Side chains at the interface of a minibinder and a DUF35 protein

The surface this minibinder covers is built largely of beta strands, bordered by loops and a stretch of helix. It belongs to a DUF35 domain-containing protein from Alphaproteobacteria.

The target sequence is: MTGDPSAAPVGPELPPELAQQFHVDSAGTVWLRAGRCAETVVFPPRRYCGDDMSDPEEVLLPGAGRVNCVTRVRVRPPYDLPQGYMIGFVDLDAAPVRVFGLFAPQDAGAMVPGRAVALTLQPFGTDNEGTPCLRPVFVAA

The starting binder, 66 residues long, is: GSSIARFYFYDIEGKEVVRIEYDLDINFIRVLIFDNSIVIDDDPPKLMLKHIMSVDNEFIEIVRVN

Predicted starting complex, target first:
């Protein structure tokens, strides 16, 4: 009996370009791959910490937070995303970090400043190759 | 003429609180902040524009507007 590598995942996957910014653990929880330089945490991480070329330390931040501001994208959407999808900035609960993110279309009507949100992974748009994929989005919490 | 993409962010009352402008001709981001409570570092607007328009840029200005 051999392992069957053809037991491929059913449905879309997190594309590699997003896995550089996000981590999905074995429970399916989505984390942000932030970077720490001394006492400062930023997302996305910088390549280096200042002039000495030191590497930031990876910090996995949970995606719980609150909506800071939102807008709808009125130009032609990338990645086959729905016309008028919502984007914005979220203040994370776990660190003083304001991040850019997309909002789940099923919760668009609830996405207002001050709304508690959580980061989740769901089918949303395509990867760079045009294949439907999972994408981190904020949902109402 | 110049091509400028503009993204308008609103609060719950419909008041504009942030505007992000991207000048495609000179690859320049201007972030206008109309609400004093909002703090935005350089990296989130750059990430937004990389997502929406597939651009990498080096030039950004963040301006607080009274």

All structures here are computed, and each effect on binding reflects how a predictive model judges the interface rather than any measurement.

In the starting design, binder Phe9 on the first strand lies against target Cys69, Val70, Thr71 and Gly88, and its neighbor Tyr8 makes a backbone hydrogen bond to target Thr71. Binder Ile12 meets target Pro113, and binder Val17 meets target Cys69. From the binder's helix, Asp43 forms a salt bridge with target Arg46, while Leu47 and Met48 rest on target Pro44 and Phe100, respectively. All substitutions are in the binder.

What does Phe9Asn/Leu47Asn do to the starting design? It is predicted to weaken binding. Phe9 on the strand and Leu47 on the helix both offer the target nonpolar surface, and asparagine is a small, polar replacement for either. The variant cannot be placed reliably on the target, so lost hydrophobic contact is only a likely explanation.

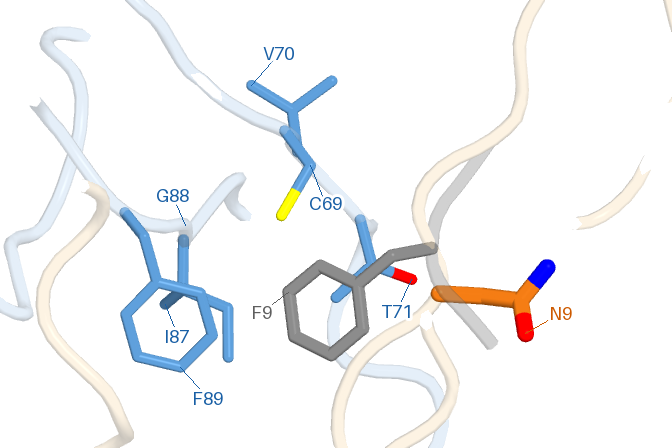
Phe9Asn laid onto the starting pose, with the old side chain gray, the new one orange, and target residues including Cys69, Val70 and Thr71 blue. Here and below, any dashes link polar atoms that lie close in one sampled model; the text follows the consensus of the predictions, so the two can differ.

How does Asp11Val/Ile52Tyr compare with the start? It scores below it. Binder Asp11, in a loop, originally only grazes target Pro113, and Ile52 on the helix brushes target Pro78, Tyr85 and Ile87. Tyrosine may be too bulky there, but with such faint contacts and no dependable model of the new complex, the cause stays open.

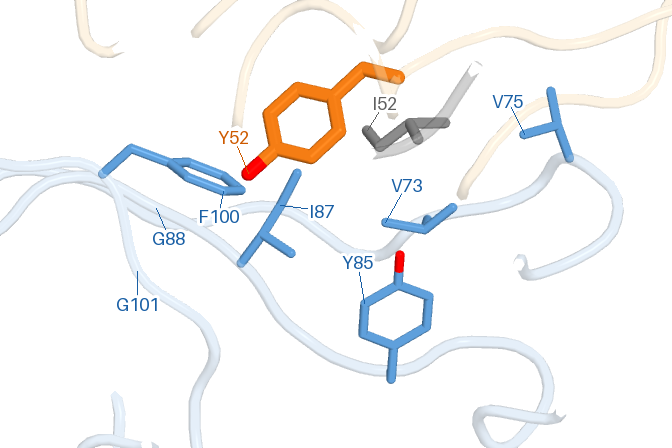
Ile52Tyr laid onto the starting pose, near target Tyr85, Ile87 and Phe100.

What follows from Tyr8Ser/Ser37Lys? The pair is predicted to destabilize the complex. At the start, binder Tyr8 has its backbone hydrogen bond to target Thr71, and loop residue Ser37 just reaches target Arg98. Serine might support the strand less well than tyrosine, or lysine might repel the arginine, but the variant's placement is too uncertain to tell.

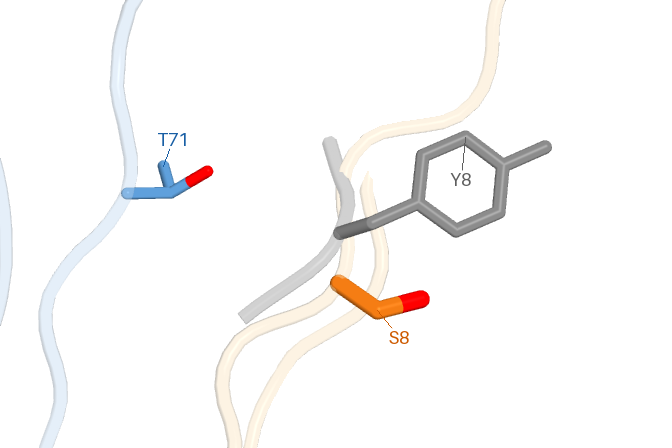
Tyr8Ser beside target Thr71.

How does Phe9Tyr/Asp11Leu fare? This design is expected to be a weaker binder than the start. Tyrosine keeps the ring that lies on target Cys69, Val70, Thr71 and Gly88 but adds a hydroxyl, which may not fit. Leucine removes a charge near target Pro113. No trustworthy bound arrangement emerges, and either substitution could be responsible.

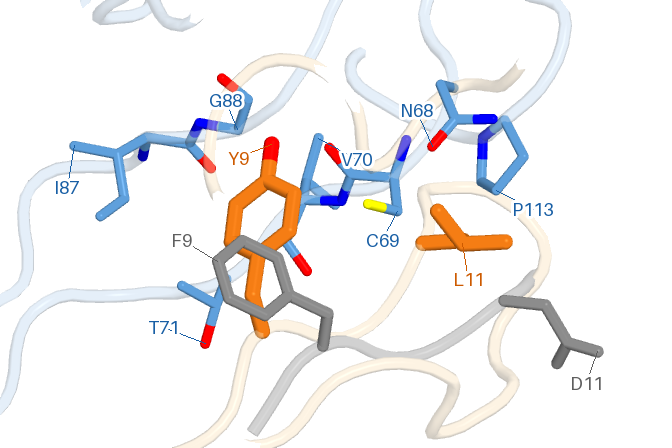
Phe9Tyr/Asp11Leu laid onto the starting pose, with target Cys69, Thr71, Gly88 and Pro113.

What is the effect of Phe9Gln/Ile12Val? It is predicted to impair binding. Glutamine offers the target's strands a flexible amide in place of a flat nonpolar ring, and valine shortens the loop side chain that meets target Pro113. The first is the larger chemical change, although the new contacts cannot be modelled with confidence.

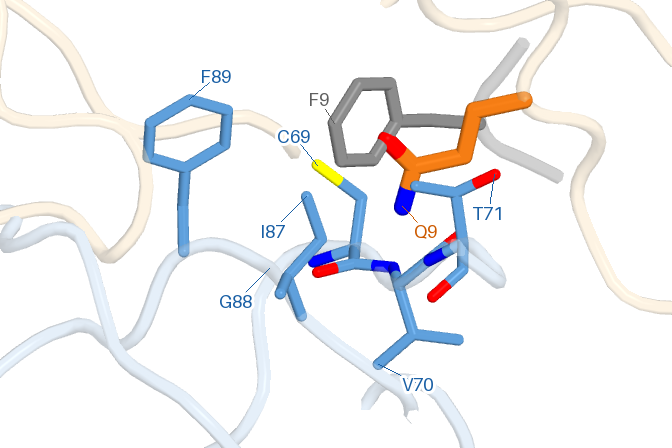
Phe9Gln laid onto the starting pose, among target Cys69, Val70, Thr71 and Gly88.

Where does Phe9Ser/His51Tyr rank? It scores below the starting design. Serine is probably too small to cover the patch under binder Phe9, while tyrosine enlarges a helix residue that only skims target Tyr79. The prediction does not settle on a position for this binder, and the two effects cannot be separated.

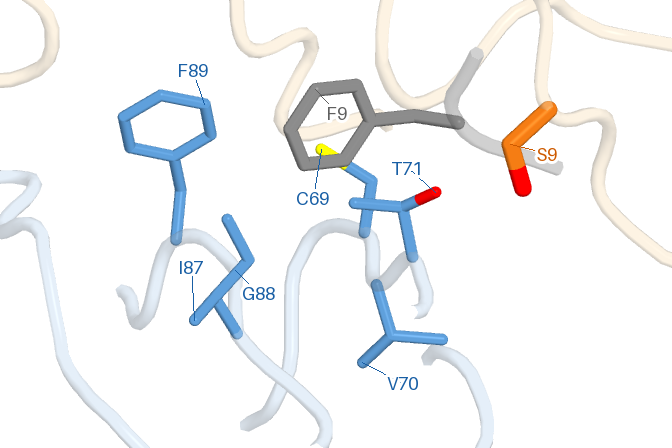
Phe9Ser laid onto the starting pose, facing target Cys69, Val70, Thr71 and Gly88.

What happens with Phe9Val/Ile40Arg? Binding is predicted to weaken, so the start remains the best design so far. Valine is nonpolar but lacks the reach of phenylalanine, and arginine puts a charge where binder loop residue Ile40 lightly meets target Phe89. The placement is again uncertain. Every replacement of binder Phe9 has scored lower, which suggests that its ring matters, though each comes with a second substitution.

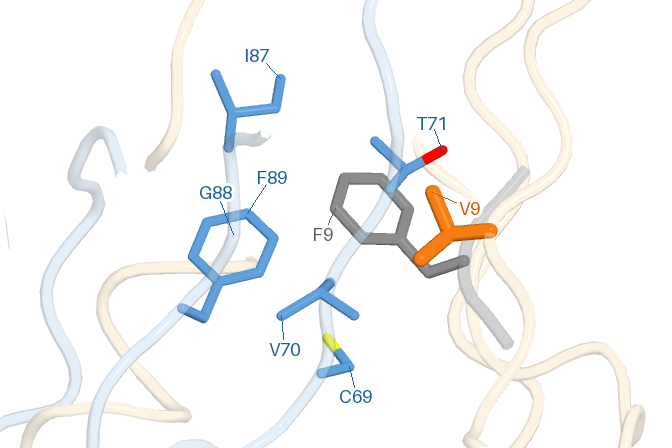
Phe9Val laid onto the starting pose, with target Cys69, Thr71, Gly88 and Phe89.

What does Val39Pro/Pro45Leu do? It is predicted to strengthen binding greatly. Neither original residue holds a steady contact with the target. Now binder Pro39, in a loop, forms a hydrogen bond between its backbone and that of target Arg98, and Leu45 on the helix lies against target Phe89 and Phe100. Proline may hold the loop in a shape suited to backbone pairing, while leucine plausibly buries aromatic surface; the credit belongs to the pair.

The surrounding contacts shift too. Binder Ile38 and Ile40 settle on target Val97 and Arg98, binder Leu47 moves from target Pro44 to Glu17, and binder Tyr8 loses its hydrogen bond to target Thr71. Both substitutions are carried forward in the new best design so far.

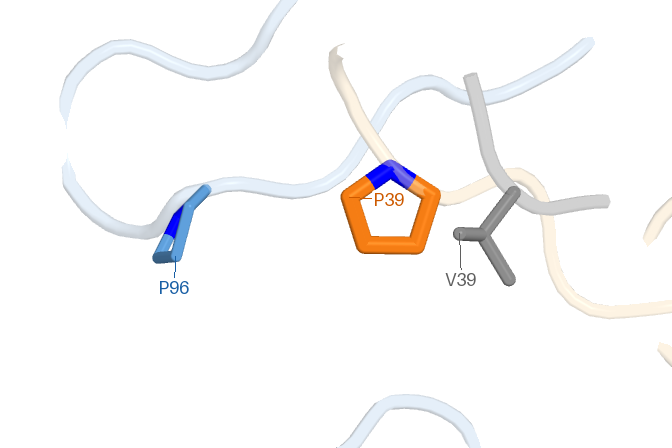
Val39Pro near target Pro96, with the earlier binder laid onto the variant's pose.

On that background, how does Val18Leu/Asp43His fare? It is expected to be a far weaker binder and is not kept. Binder position 18, on the second strand, contacts target Phe89 with either side chain. On the helix, Asp43 rests against target Pro44, whereas histidine only grazes target Gln21. The salt bridge from binder Asp35 to target Arg98 disappears, as do the contacts of binder Phe9 with target Phe89 and binder Ile20 with target Phe100. New hydrogen bonds from binder Tyr8 to target Thr71 and binder Ser37 to target Arg98 apparently do not compensate.

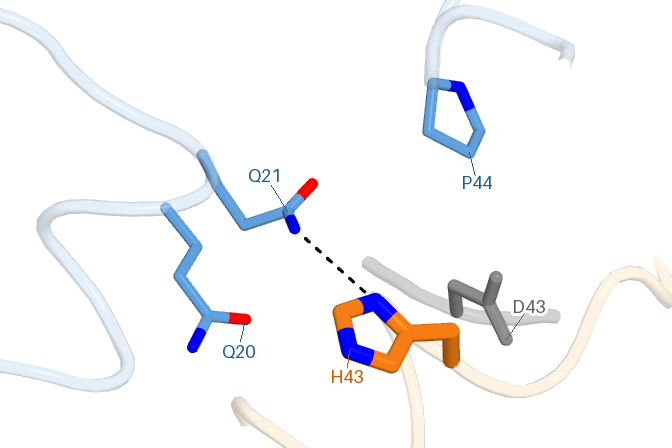
Asp43His with target Gln20, Gln21 and Pro44.

What comes of Pro44Phe/Asn57Glu? The pair is predicted to stabilize the complex. Proline at binder helix position 44 touches target Phe43 and Pro44; phenylalanine keeps both and extends to target Gln21, Phe22 and Val99. Binder Tyr22 also gains contact with target Val75, and binder His51 with target Glu17. Loop residue Asn57 has no steady partner, and its replacement sits near the like charge of target Glu17. Filling a largely nonpolar site with the ring therefore seems the likelier benefit, though no design isolates it. Both substitutions join the best design so far.

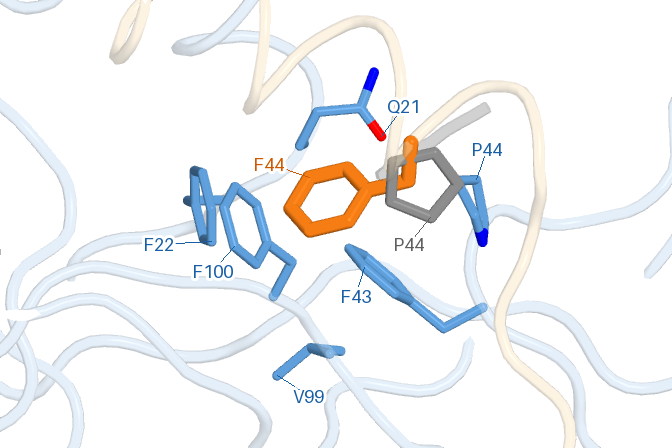
Pro44Phe among target Gln21, Phe22, Phe43, Pro44 and Val99.

How does Met48Glu/His51Leu compare with that design? It scores about the same and is not carried forward. On the helix, glutamate keeps the contact of Met48 with target Phe100 but gives up target Pro136. Leucine, like His51, touches target Pro15 and Leu18 and makes a backbone hydrogen bond to target Arg135, but no longer touches or bonds to target Glu17. Elsewhere, binder Phe44 gains target Leu18, while several contacts lapse, including that of binder Ile20 with target Phe100. The hydrogen bond to Glu17 appears dispensable.

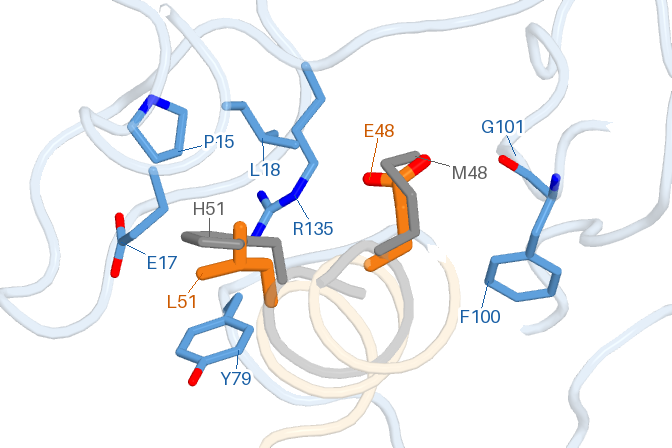
Met48Glu/His51Leu with target Pro15, Glu17, Leu18, Phe100 and Arg135.

What is the effect of Tyr10Trp/Asp11Trp? It is predicted to impair binding. These binder positions, where the first strand runs into a loop, only skim target Asn68, Cys69 and Pro113, and the tryptophans remain just as marginal. The added bulk brings no firm contact, but the contacts do not explain the decline.

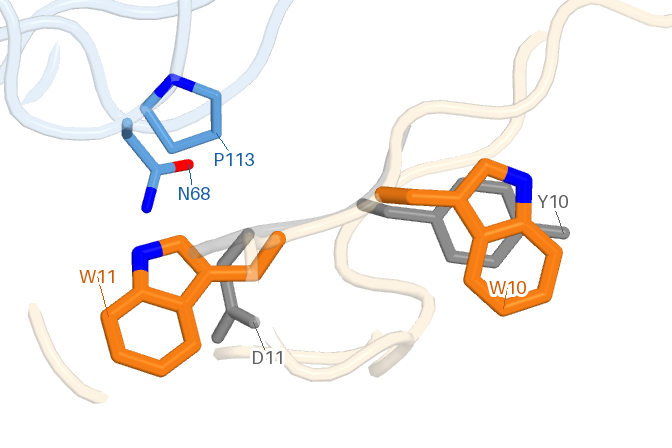
Tyr10Trp/Asp11Trp beside target Asn68 and Pro113.

Where does Ser37Lys/His51Glu rank? It scores level with the best design so far. Lysine loses the faint touch of Ser37 on target Arg98. Glutamate trades the histidine's hydrogen bond to target Glu17 for a like-charge approach, yet keeps target Pro15, Leu18 and Arg135. Binder Met48 gains target Leu18, while binder Ile20 and Ile52 leave target Phe100. The retained contacts may matter more than the charge at position 51.

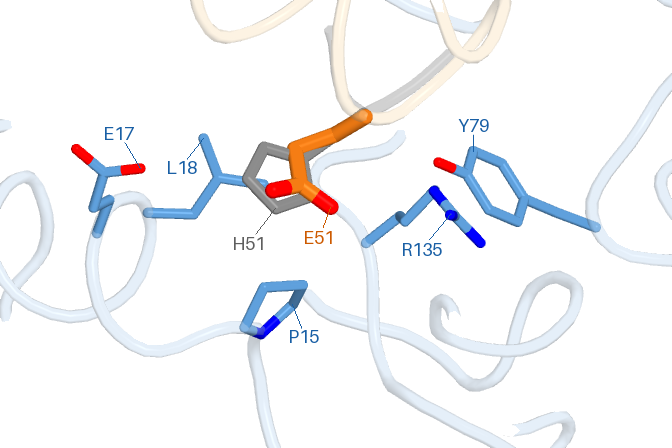
His51Glu with target Pro15, Glu17, Leu18, Tyr79 and Arg135.

What does Ile20Leu/Leu49Val do? Predicted binding is essentially unchanged. On the second strand, Ile20 rests on target Phe100, whereas leucine only brushes it and target Ile87. On the helix, valine reaches Phe100 just as Leu49 does. Several binder side chains share this ring, which may explain why loosening one is tolerated.

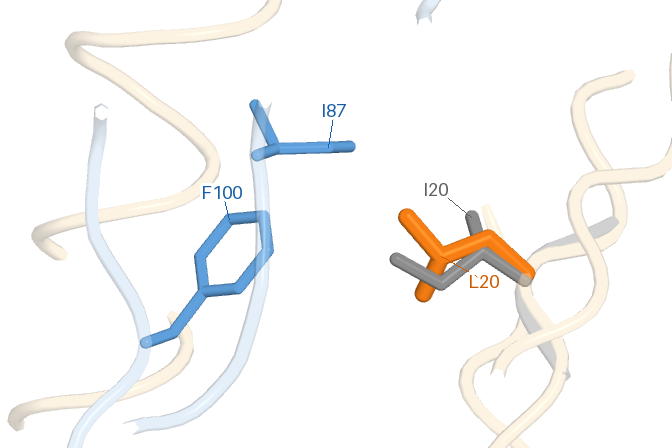
Ile20Leu next to target Ile87 and Phe100.

How does Ile12Val/Ile20Val fare? It is expected to bind about as well as the best design so far. Each side chain loses one carbon: Val12 still meets target Pro113, but Val20 no longer holds target Phe100. That contact again looks optional. The tolerance of Val12 also hints that glutamine was the problem in Phe9Gln/Ile12Val, although the background differs.

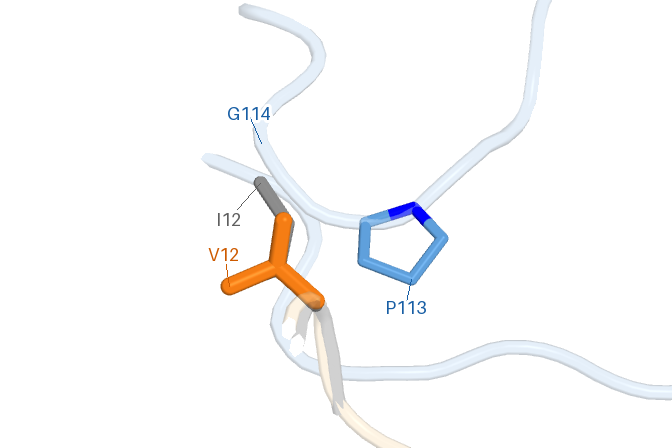
Ile12Val beside target Pro113 and Gly114.

What happens with Ile12Lys/His51Glu? The predicted stability of the complex hardly moves. Lysine takes over the contact with target Pro113, probably through the nonpolar stem of its side chain. Binder Glu51 again sits close to target Glu17 while keeping target Pro15, Leu18 and Arg135. Binder Met48 gains target Leu18, and binder Lys50 and Ile52 lose their links to target Tyr79 and Phe100, with no evident net cost.

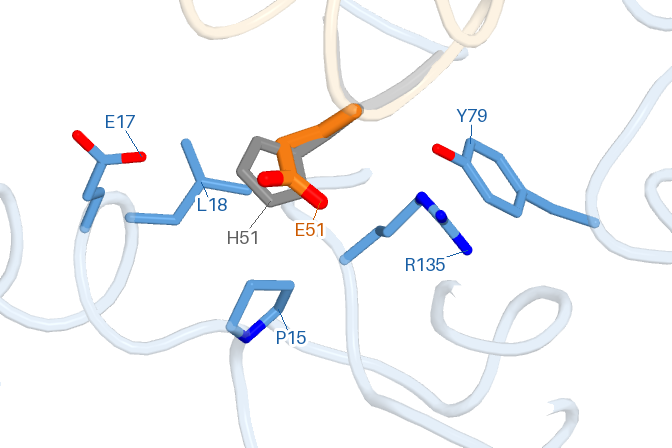
His51Glu near target Pro15, Glu17, Leu18 and Arg135.

How does Ile12Lys/Met48Arg compare? It scores on a par with the best design so far. Binder Lys12 again lies against target Pro113. Arginine keeps the methionine's contacts with target Phe100 and Pro136 and adds hydrogen bonds to their backbones, while binder Leu47 loses target Gln21. The cost of partly burying a charge may offset the new bonds.

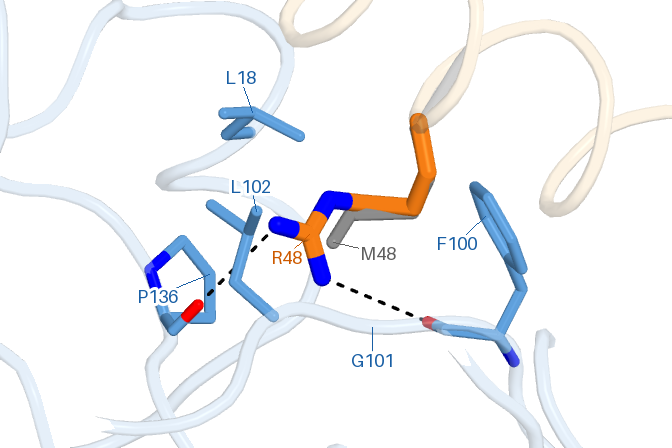
Met48Arg with target Leu18, Phe100, Leu102 and Pro136.

The best design overall is the start plus Val39Pro/Pro44Phe/Pro45Leu/Asn57Glu. Its interface is modelled with confidence, and it is expected to be a far stronger binder than the start.

Its sequence is: GSSIARFYFYDIEGKEVVRIEYDLDINFIRVLIFDNSIPIDDDFLKLMLKHIMSVDEEFIEIVRVN

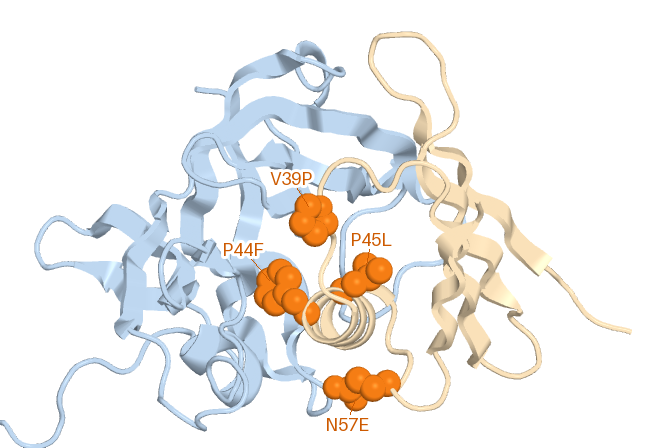
The whole final complex, with the target pale blue, the binder pale orange, and the side chains that differ from the start as orange spheres.

Against this target, the predictions favor broad nonpolar coverage supported by backbone pairing. They favor phenylalanine at binder position 9, across target Cys69 to Thr71 and Ile87 to Phe89. On the binder's helix, they favor an aromatic ring at 44 for the site around target Phe22, Phe43 and Val99, and leucine at 45 for target Phe89 and Phe100. In the preceding loop, the preferred design has Pro39 pairing with the backbone of target Arg98 and Asp35 forming a salt bridge with the same residue. All of these preferences are inferred from paired substitutions.

Binder positions 12, 20, 48, 49 and 51 are more forgiving in the predictions: 20 and 49 accept a smaller nonpolar side chain, and the others even accept a charge. The changes to avoid are those found in the lower-scoring designs, above all Val18Leu with Asp43His, along with smaller or more polar replacements for binder Phe9 and nonpolar bulk in place of binder Asp11.